# Mutating an antibody Fv against Aeropyrum pernix peptidyl-tRNA hydrolase

The target is peptidyl-tRNA hydrolase from Aeropyrum pernix: MTGEGYKQAIVVRRDLGMGRGKAAAQAAHASCEAVFLILESGRPEWRRWLEMWRLQGQAKVVLRVESLAELQEVYSKAVEEGLPASFVRDAGKTQLEPGTPTAAAVGPAPSRLVDRITGGLKLF

The starting Fv, numbered sequentially along each chain: VH: QVQLVQSGAEVKKPGASVKVSCKAFGYTFTDYDIHWVRQAPGQGLEWVGWINPGSGETNYAQKFQGRVTMTRDTSISTAYMELSRLRSDDTAVYYCARAKHLTGIFDIWGQGTMVTVSS VL: DIQMTQSPSSVSASVGDRVTIACRASESVMVMLNWYQQRPGKAPQLLIYAAFFLKSGVPSRFSGSGSGTDFTLTINSLQPEDFATYYCQQNKKEPITFGGGTKLEIK

Co-folded model of the target and the binder:
């Protein structure tokens, strides 16, 4: 694995019609929650991935899906493959109903593993 | 068919040790962590720890630290849990369960091994 | 350590009923909450992972909901084979912990 790249993919629901500021905030929320998971979980391998990702510049990509079902599928696959992942909901301080799922993050993890989950998704 | 098959029931005296085996079938043994979970008669489930069969790395619940050792033999796809200095409150069914590496989601369980500790 | 509390500890219900089982975590587990069914004398079996997703082969009458600290398993149209004990389990943080179980009895 020498020279392996690390990244985090952030997946946002475009179907919700969030304004640019709201979408950016939800993407940030998803990104942070995935990092917090790693720090709290006690899984040494995830911690090593986080460290490598930080050393390499914390590469991120923001991608889109067009439905709740697509967002859930991304998250489900990441979980099944043992990747650190987050699934975030809106707090209800906007036009969205409270608890609306808005975004997910996959990684930070080796780019090859993240791409197996998100490589077919379009940019946001 | 994916399954985990455990060794048979054991009766032990206090102070003894027990070693339970868990043989994996139908999947790549080193792709999944093996967790051990026990259940005292009439009680709920208690996590003991895990082993990564690929690396041999282990992690044990604090309660069992110093009394439990988990090992594996990848050539026969078998994981082991040894519990020492047995007490009567170690009487339980001991399950092995697999989880895709790092997940902690137990999708396949062994049939359980009853360990009875009595004088 | 994250403590998992289930309620009720037991419930009696009839075939065809809707049954709801609650699980509460002492701190947020995000959606890293799994449900298992244990029939008498058998090993537990995975029903639901990541709070919502049915394991392949699990009947659609089972569903899960919740996030953070409060989670629910729902069984719609209870069947005789659903007589079992149900456990929630968090996989966010080690040590991995289980709820105390909910025994579902058929009237």
């Amino acid at each position: 694995m020498t020279g392996e790249g690390y990244k985090q993919a952030i997946v946002v629901r475009r179907d919700l019609g969030m304004g640019r500021g709201k979408a950016a905030a939800q993407a940030a929320h998803a990104s942070c929650e995935a990092v917090f998971l790693i720090l709290e979980s006690g899984r040494p391998e995830w911690r090593r991935w986080l460290e490598m990702w930080r050393l390499q510049g914390q590469a991120k990509v923001v991608l889109r899906v067009e439905s709740l079902a697509e967002l859930q599928e991304v998250y489900s696959k990441a979980v099944e493959e043992g990747l650190p992942a987050s699934f975030v909901r809106d707090a209800g301080k906007t036009q969205l109903e409270p608890g609306t799922p808005t975004a997910a993050a996959v990684g930070p993890a080796p780019s090859r593993l993240v791409d197996r989950i998100t490589g077919g998704l379009k940019l946001f | 068919q994916v399954q985990l098959v455990q060794s048979g029931a054991e009766v032990k005296k206090p102070g003894a040790s027990v070693k339970v085996s868990c043989k994996a079938f139908g999947y790549t043994f080193t792709d999944y962590d093996i967790h051990w979970v026990r259940q005292a008669p009439g009680q709920g489930l208690e996590w003991v720890g895990w082993i990564n069969p690929g690396s041999g790395e282990t992690n044990y619940a604090q309660k069992f630290q110093g009394r439990v050792t988990m090992t594996r033999d990848t050539s026969i796809s078998t994981a082991y849990m040894e519990l020492s200095r047995l007490r009567s409150d170690d009487t339980a069914v001991y399950y092995c369960a697999r989880a895709k590496h790092l997940t902690g989601i137990f999708d396949i369980w062994g049939q359980g091994t009853m360990v009875t500790v009595s004088s | 350590d994250i403590q998992m509390t289930q309620s009720p500890s037991s419930v009696s219900a009839s075939v065809g009923d809707r049954v709801t089982i609650a699980c509460r975590a002492s701190e947020s587990v995000m959606v890293m909450l799994n449900w298992y069914q244990q029939r008498p004398g058998k090993a537990p079996q995975l029903l639901i992972y990541a709070a919502f997703f049915l394991k392949s082969g699990v009947p659609s009458r089972f569903s899960g909901s919740g996030s953070g600290t409060d989670f629910t398993l729902t069984i719609n149209s209870l069947q005789p084979e659903d007589f079992a004990t149900y456990y929630c389990q968090q996989n966010k943080k080690e040590p991995i912990t289980f709820g105390g179980g909910t025994k579902l009895e058929i009237k």

All structures and changes in binding here come from computation, not experiment.

## Step 1: VL F52W + VL F53S + VL N91D

VL F52 grazes target R89, VL F53 rests on target Q72 and S76, and VL N91 makes a backbone hydrogen bond to target R43. With all three mutated, predicted binding is essentially unchanged, so the starting Fv remains the parent sequence.

VL W52 covers target Q72, Y75 and F87, but VH loses bonds to target R43, E45 and E81. Gains and losses may cancel.

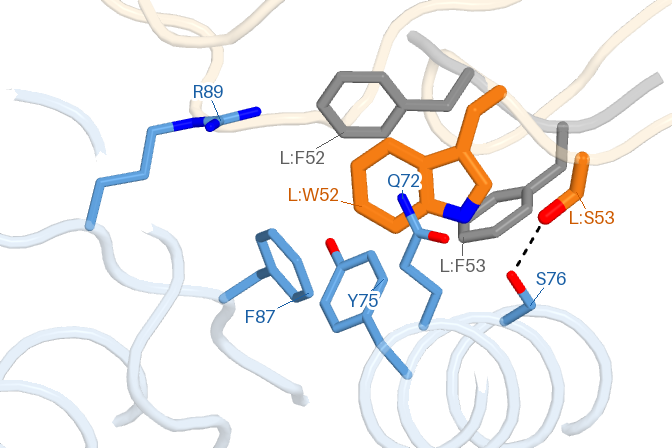
VL F52W + VL F53S, with old side chains gray, new ones orange, and target Q72, Y75, S76, F87 and R89 blue. Dashes in these pictures mark polar contacts in a single prediction; the text counts only contacts that most of the models share.

## Step 2: VH P53A + VL M30N + VL E94A

VH P53 has no stable contact, VL M30 lies against target L37 and S86, and VL E94 skims target S41 and G42. The variant scores level with the parent sequence and is set aside.

Neither alanine engages the target, and VL N30 only brushes it. New packing by VL Y49 and VL A50 on target V79 may compensate.

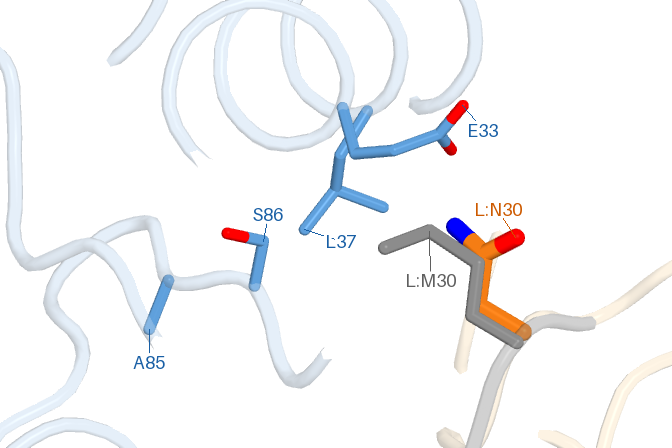
VL M30N beside target E33, L37 and S86.

## Step 3: VL Y49V + VL A50M + VL F53Y

Framework residue VL Y49 hydrogen-bonds to target E80, VL A50 lightly touches target Y75 and V79, and VL F53 meets target Q72 and S76. Predicted binding is greatly reduced.

The model cannot place this Fv reliably. Valine cannot keep the tyrosine's hydrogen bond, and methionine may crowd the target helix, but neither cause is isolated.

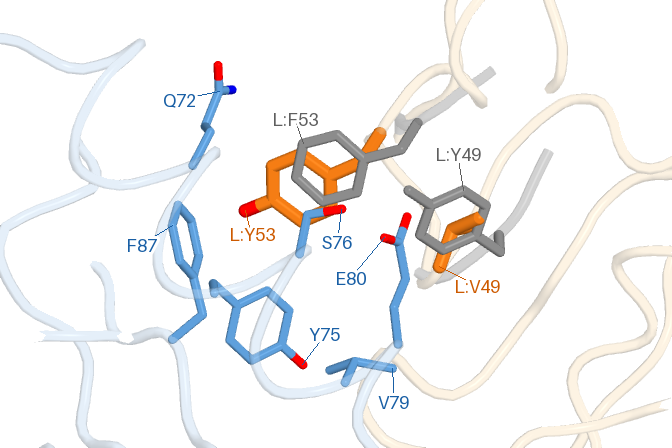
VL Y49V + VL F53Y with target Q72, S76, V79 and E80.

## Step 4: VH T103N + VL F52H + VL K93S

VH T103 makes a backbone hydrogen bond to target R43, while VL F52 just reaches target R89 and VL K93 grazes target E40 and S41. This combination scores far below the parent sequence.

No dependable complex emerges, and the modest original contacts do not explain so large a drop.

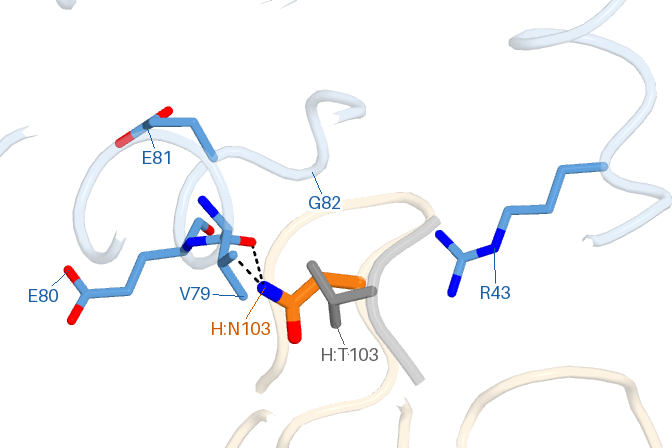
VH T103N near target R43, V79 and G82.

## Step 5: VL M32Q + VL Y49K + VL N91Y

VL M32 packs against target L37, VL Y49 bonds to target E80, and VL N91 to target R43. By the model, the mutant is much less likely to bind.

Its position on the target is uncertain. Lost nonpolar packing or the added bulk of VL Y91 could be responsible.

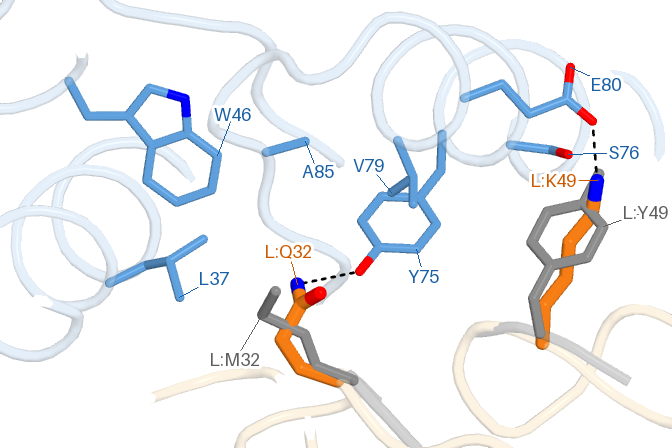
VL M32Q + VL Y49K with target L37, V79 and E80.

## Step 6: VH L102D + VL M30H

VH L102, in CDR-H3, nestles among target R43, E45, W46, W49 and G82, while VL M30 touches target L37 and S86. The modelled interface deteriorates sharply, leaving no trustworthy arrangement.

Burying aspartate's charge beside tryptophans and a glutamate is probably costly, though the histidine may contribute.

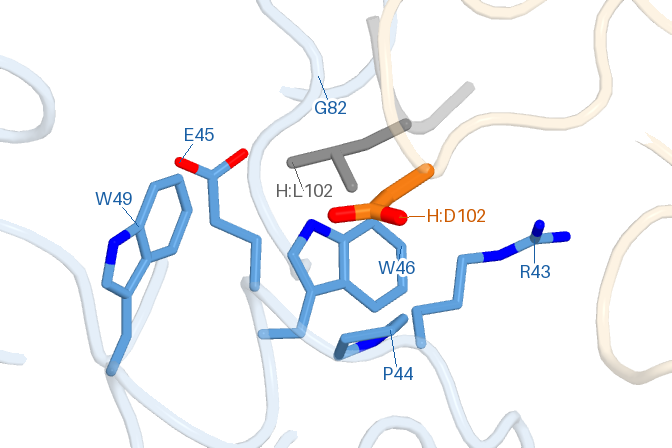
VH L102D among target R43, E45, W46 and W49.

## Step 7: VL M30Y + VL F53Y + VL E94Y

Tyrosines replace VL M30, on target L37 and S86; VL F53, on target Q72 and S76; and VL E94, at the edge of target S41 and G42. Predicted binding is improved, and this becomes the parent sequence.

VL Y30 keeps target L37 and hydrogen-bonds to target E40, while VL Y53 stays on target S76. VL Y94 lies against target G42 and R43, bonding backbone to backbone with target S41. A closer fit around this loop plausibly helps.

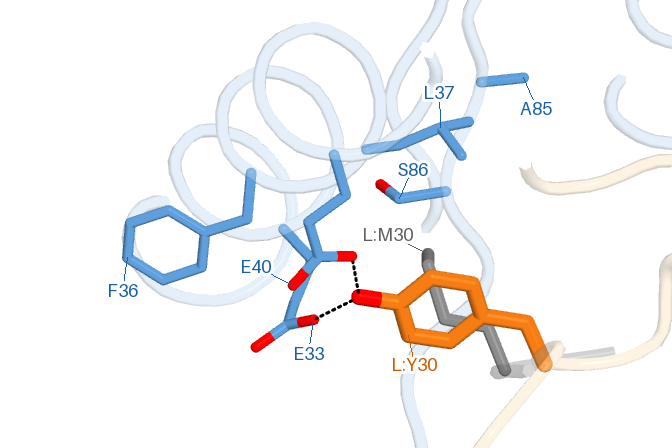
VL M30Y beside target L37, E40 and S86.

## Step 8: VL K92L + VL K93R + VL Y94L

In CDR-L3, VL K92 forms a salt bridge with target E40 and backbone hydrogen bonds to target S41 and R43. VL K93 skims target E40 and S41, and VL Y94 lines target S41 to R43. The variant is far inferior by the score.

Without a reliable complex, one can only infer that removing the salt bridge and aromatic ring together loosens the hold on the target loop.

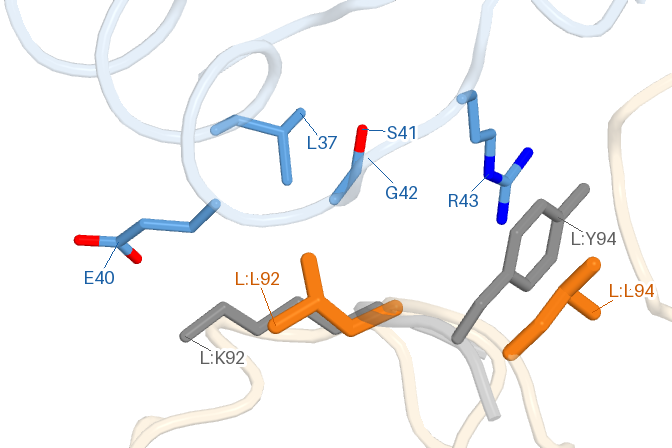
VL K92L + VL Y94L with target E40, S41, G42 and R43.

## Step 9: VH G104Y + VL Y30M + VL Y53L

VH G104 hardly reaches target R43, VL Y30 contacts target L37 and E40, and VL Y53 sits on target S76. The result scores slightly above the parent sequence and replaces it.

VH Y104 now packs against target R43, and aromatic rings generally suit arginine. The restored VL M30 gives up the hydrogen bond but spreads over target E33, L37 and S86, while VL L53 retains target S76. Added packing may narrowly outweigh losses elsewhere in VH.

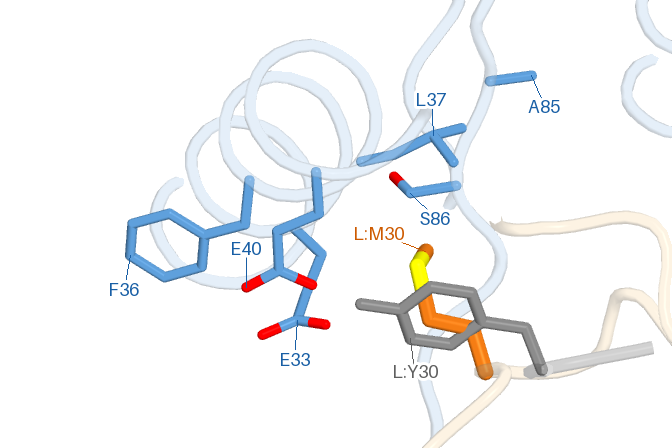
VL Y30M near target E33, L37, E40 and S86.

## Step 10: VH L102Q + VL M30R + VL F52M

VH L102 rests on target R43, E45 and W46; VL M30 on target E33, L37 and S86; and VL F52, by now, on target Q72, Y75 and F87. Predicted binding is reduced.

VH Q102 keeps leucine's contacts, and VL R30 gains salt bridges with target E33 and E40, but VL M52 merely brushes target Q72. Surface salt bridges may not repay the lost aromatic packing.

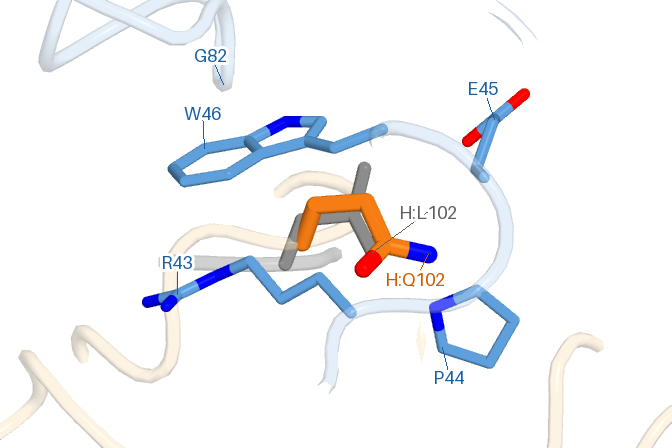
VH L102Q among target R43, E45 and W46.

## Step 11: VH L102F + VL F52V

VH L102 again starts against target R43, E45 and W46, and VL F52 against target Q72, Y75 and F87. This pair scores far below the parent sequence.

VH F102 packs differently, on target E45, W49 and G82, while VL V52 makes no lasting contact. Valine seems too short, and the new ring may displace the Fv, since VL M30 also leaves target E33 and L37.

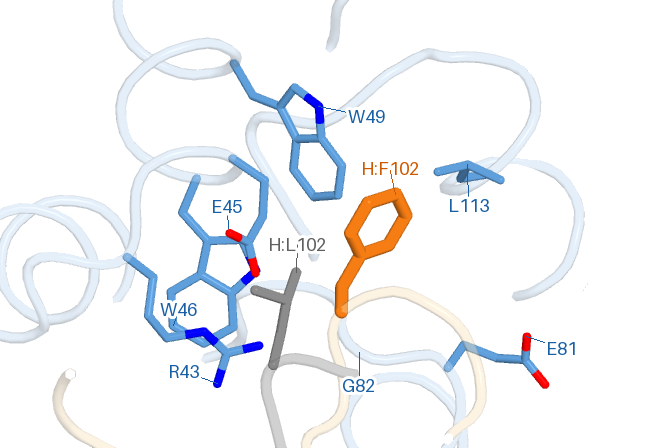
VH L102F with target E45, W46, W49 and G82.

## Step 12: VH T103A + VL K92L

VH T103 lightly touches target R43, V79 and G82, and VL K92 pairs with target E40 while its backbone bonds to target R43. The model finds the mutant more likely to bind, and both mutations enter the parent sequence.

VH A103 remains a marginal contact. VL L92 loses the salt bridge but packs against target E40 and S41, with backbone bonds to target S41 and R43. VH K100 also gains a salt bridge with target E81, so either region could supply the benefit. VL K92L, also present in step 8, is evidently acceptable in this context.

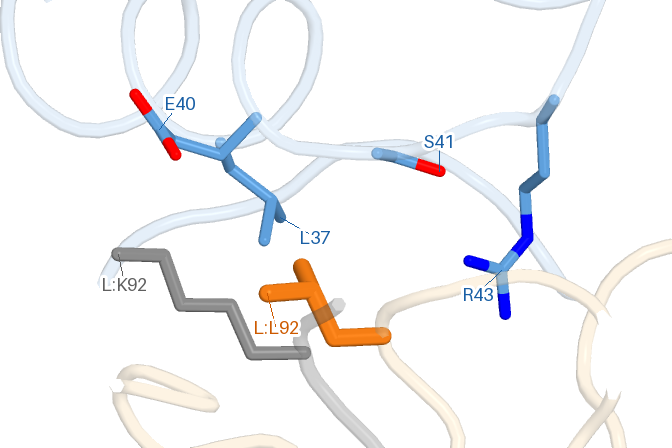
VL K92L beside target L37, E40, S41 and R43.

## Step 13: VL F52M + VL K93R

VL F52 covers target Q72, Y75 and F87, while VL K93 grazes target E40. Predicted binding is about the same, and the parent sequence stands.

This time VL M52 holds target Y75 and F87, and VL R93 forms a salt bridge with target E40. The loss of the VL L92 bond to target S41 may offset that gain.

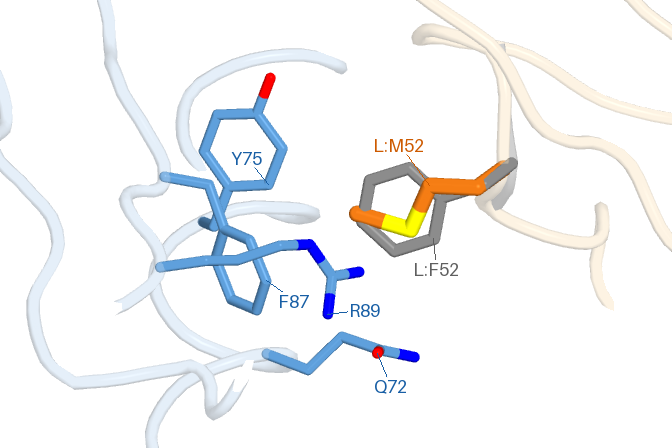
VL F52M near target Q72, Y75 and F87.

## Step 14: VH L102W + VL M30Y + VL F52L

VH L102 now lies on target E45 and W49, VL M30 on target F36, L37 and E40, and VL F52 on target Q72, Y75 and F87. The modelled interface deteriorates severely.

VH W102 extends to target L113, VH K100 comes near the like charge of target R116, and VL L52 loses target Y75 and F87. As in step 11, extra bulk and lost aromatic packing are both suspects and cannot be separated.

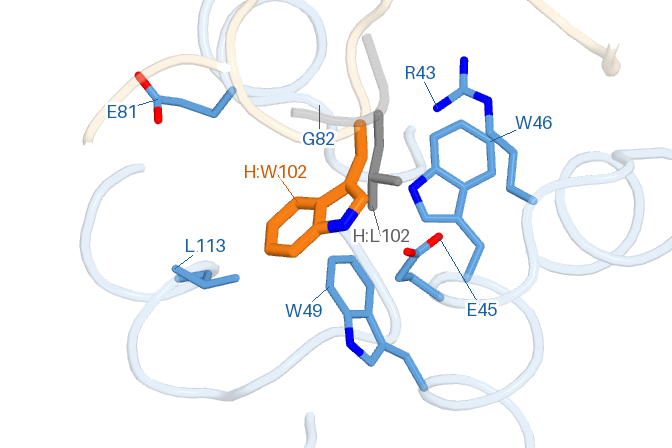
VH L102W among target E45, W49, G82 and L113.

## Step 15: VH G54D + VL M30L + VL K93R

VH G54 has no consistent contact, VL M30 meets target F36, L37 and E40, and VL K93 skims target E40. The variant is comparable by the score and is not kept.

VH D54 stays uninvolved, and VL L30 preserves packing on target L37 and E40, as befits a similar hydrophobic side chain. VL R93 again pairs with target E40, apparently adding little.

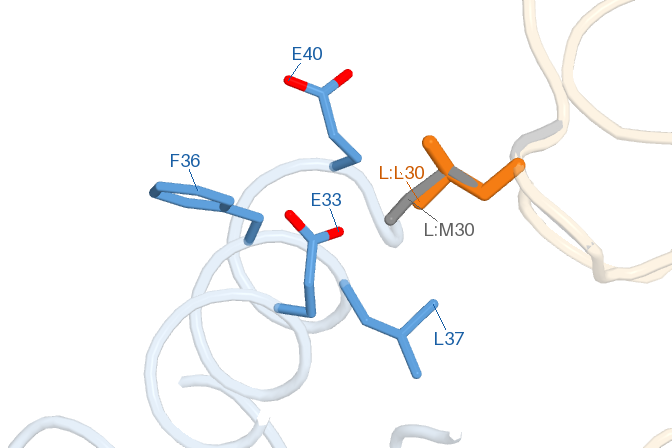
VL M30L beside target F36, L37 and E40.

## Step 16: VH K100S + VH L102Q + VL M30N

VH K100 forms a salt bridge with target E81, VH L102 touches target E45 and W49, and VL M30 touches target F36, L37 and E40. Predicted binding hardly moves, so the parent sequence is retained.

Hydrogen bonds appear from VH S100 to the backbone of target E80, from VH Q102 to target E45, and from VL N30 to target E40. They probably make up for the lost packing and charge pairing.

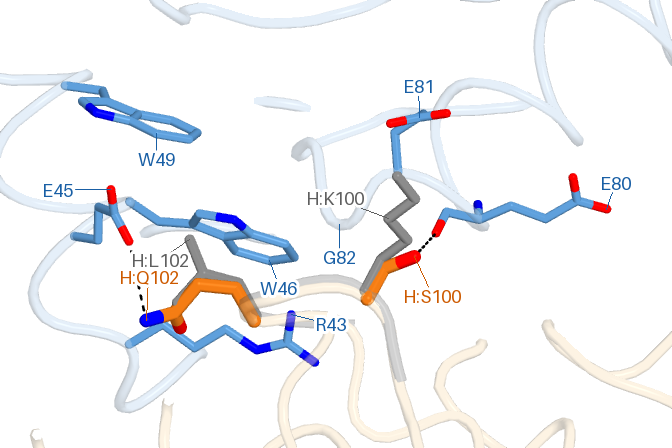
VH K100S + VH L102Q with target E45, W49, E80 and E81.

## Step 17: VH K100N + VH L102E + VL M30Y

The same residues change: VH K100 at target E80 and E81, VH L102 at target E45 and W49, and VL M30 around target L37. By the model, this Fv is far less likely to bind.

VH N100 bonds to the backbone of target E80, and VL Y30 rests on target L37 and E40. VH E102 gains a salt bridge with target R43 but sits close to target E45. Since neutral glutamine is tolerated in step 16, repulsion is a likely cause, although the other mutations differ too.

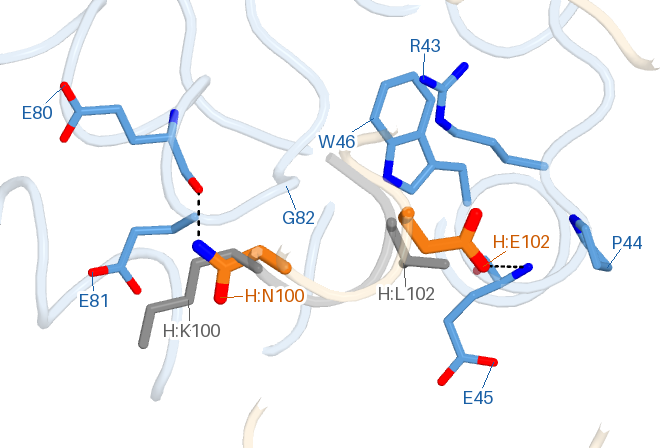
VH K100N + VH L102E with target R43, E45, E80 and E81.

## The resulting sequence

The best design comes from step 12 and scores far above the start. Its net mutations are VH T103A + VH G104Y + VL F53L + VL K92L + VL E94Y.

Its sequence: VH: QVQLVQSGAEVKKPGASVKVSCKAFGYTFTDYDIHWVRQAPGQGLEWVGWINPGSGETNYAQKFQGRVTMTRDTSISTAYMELSRLRSDDTAVYYCARAKHLAYIFDIWGQGTMVTVSS VL: DIQMTQSPSSVSASVGDRVTIACRASESVMVMLNWYQQRPGKAPQLLIYAAFLLKSGVPSRFSGSGSGTDFTLTINSLQPEDFATYYCQQNLKYPITFGGGTKLEIK

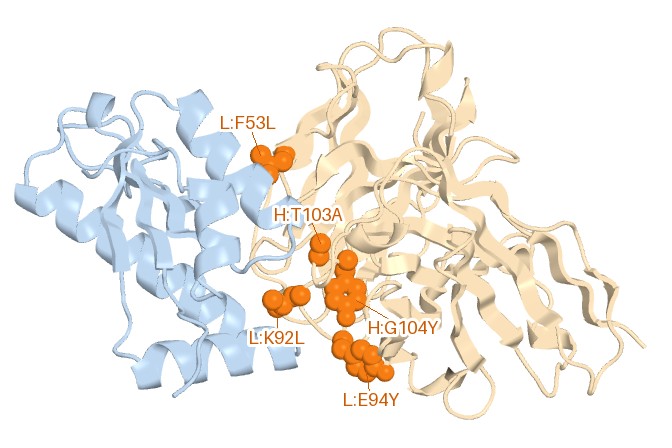
The final complex, with the target pale blue, the binder pale orange, and side chains that differ from the start as orange spheres.

## What the predictions favor

At the target's S41 to R43 loop, the predictions favor backbone hydrogen bonds from VH L102, VL N91 and VL L92, with VH Y104 against the arginine. Small VH A103 and aromatic VL Y94 accompany the gains, though neither is tested alone.

On the target's helices, they favor mostly hydrophobic and aromatic packing: VL M30 and VL M32 on target L37, VL Y49 on target V79 and E80, and VL A50, VL F52 and VL L53 around target Y75. VL position 30 accepts several side chains, and the salt bridge from VH K100 to target E81 appears replaceable.

VH position 102 is best left as leucine, with glutamine tolerated in one combination. Every variant with an acidic or aromatic residue there fares much worse in the model, as does each that replaces VL Y49 or puts histidine, valine or leucine at VL position 52, always alongside other mutations. Extra salt bridges to target E33 or E40 bring no evident predicted gain, so avoid trading packing for them.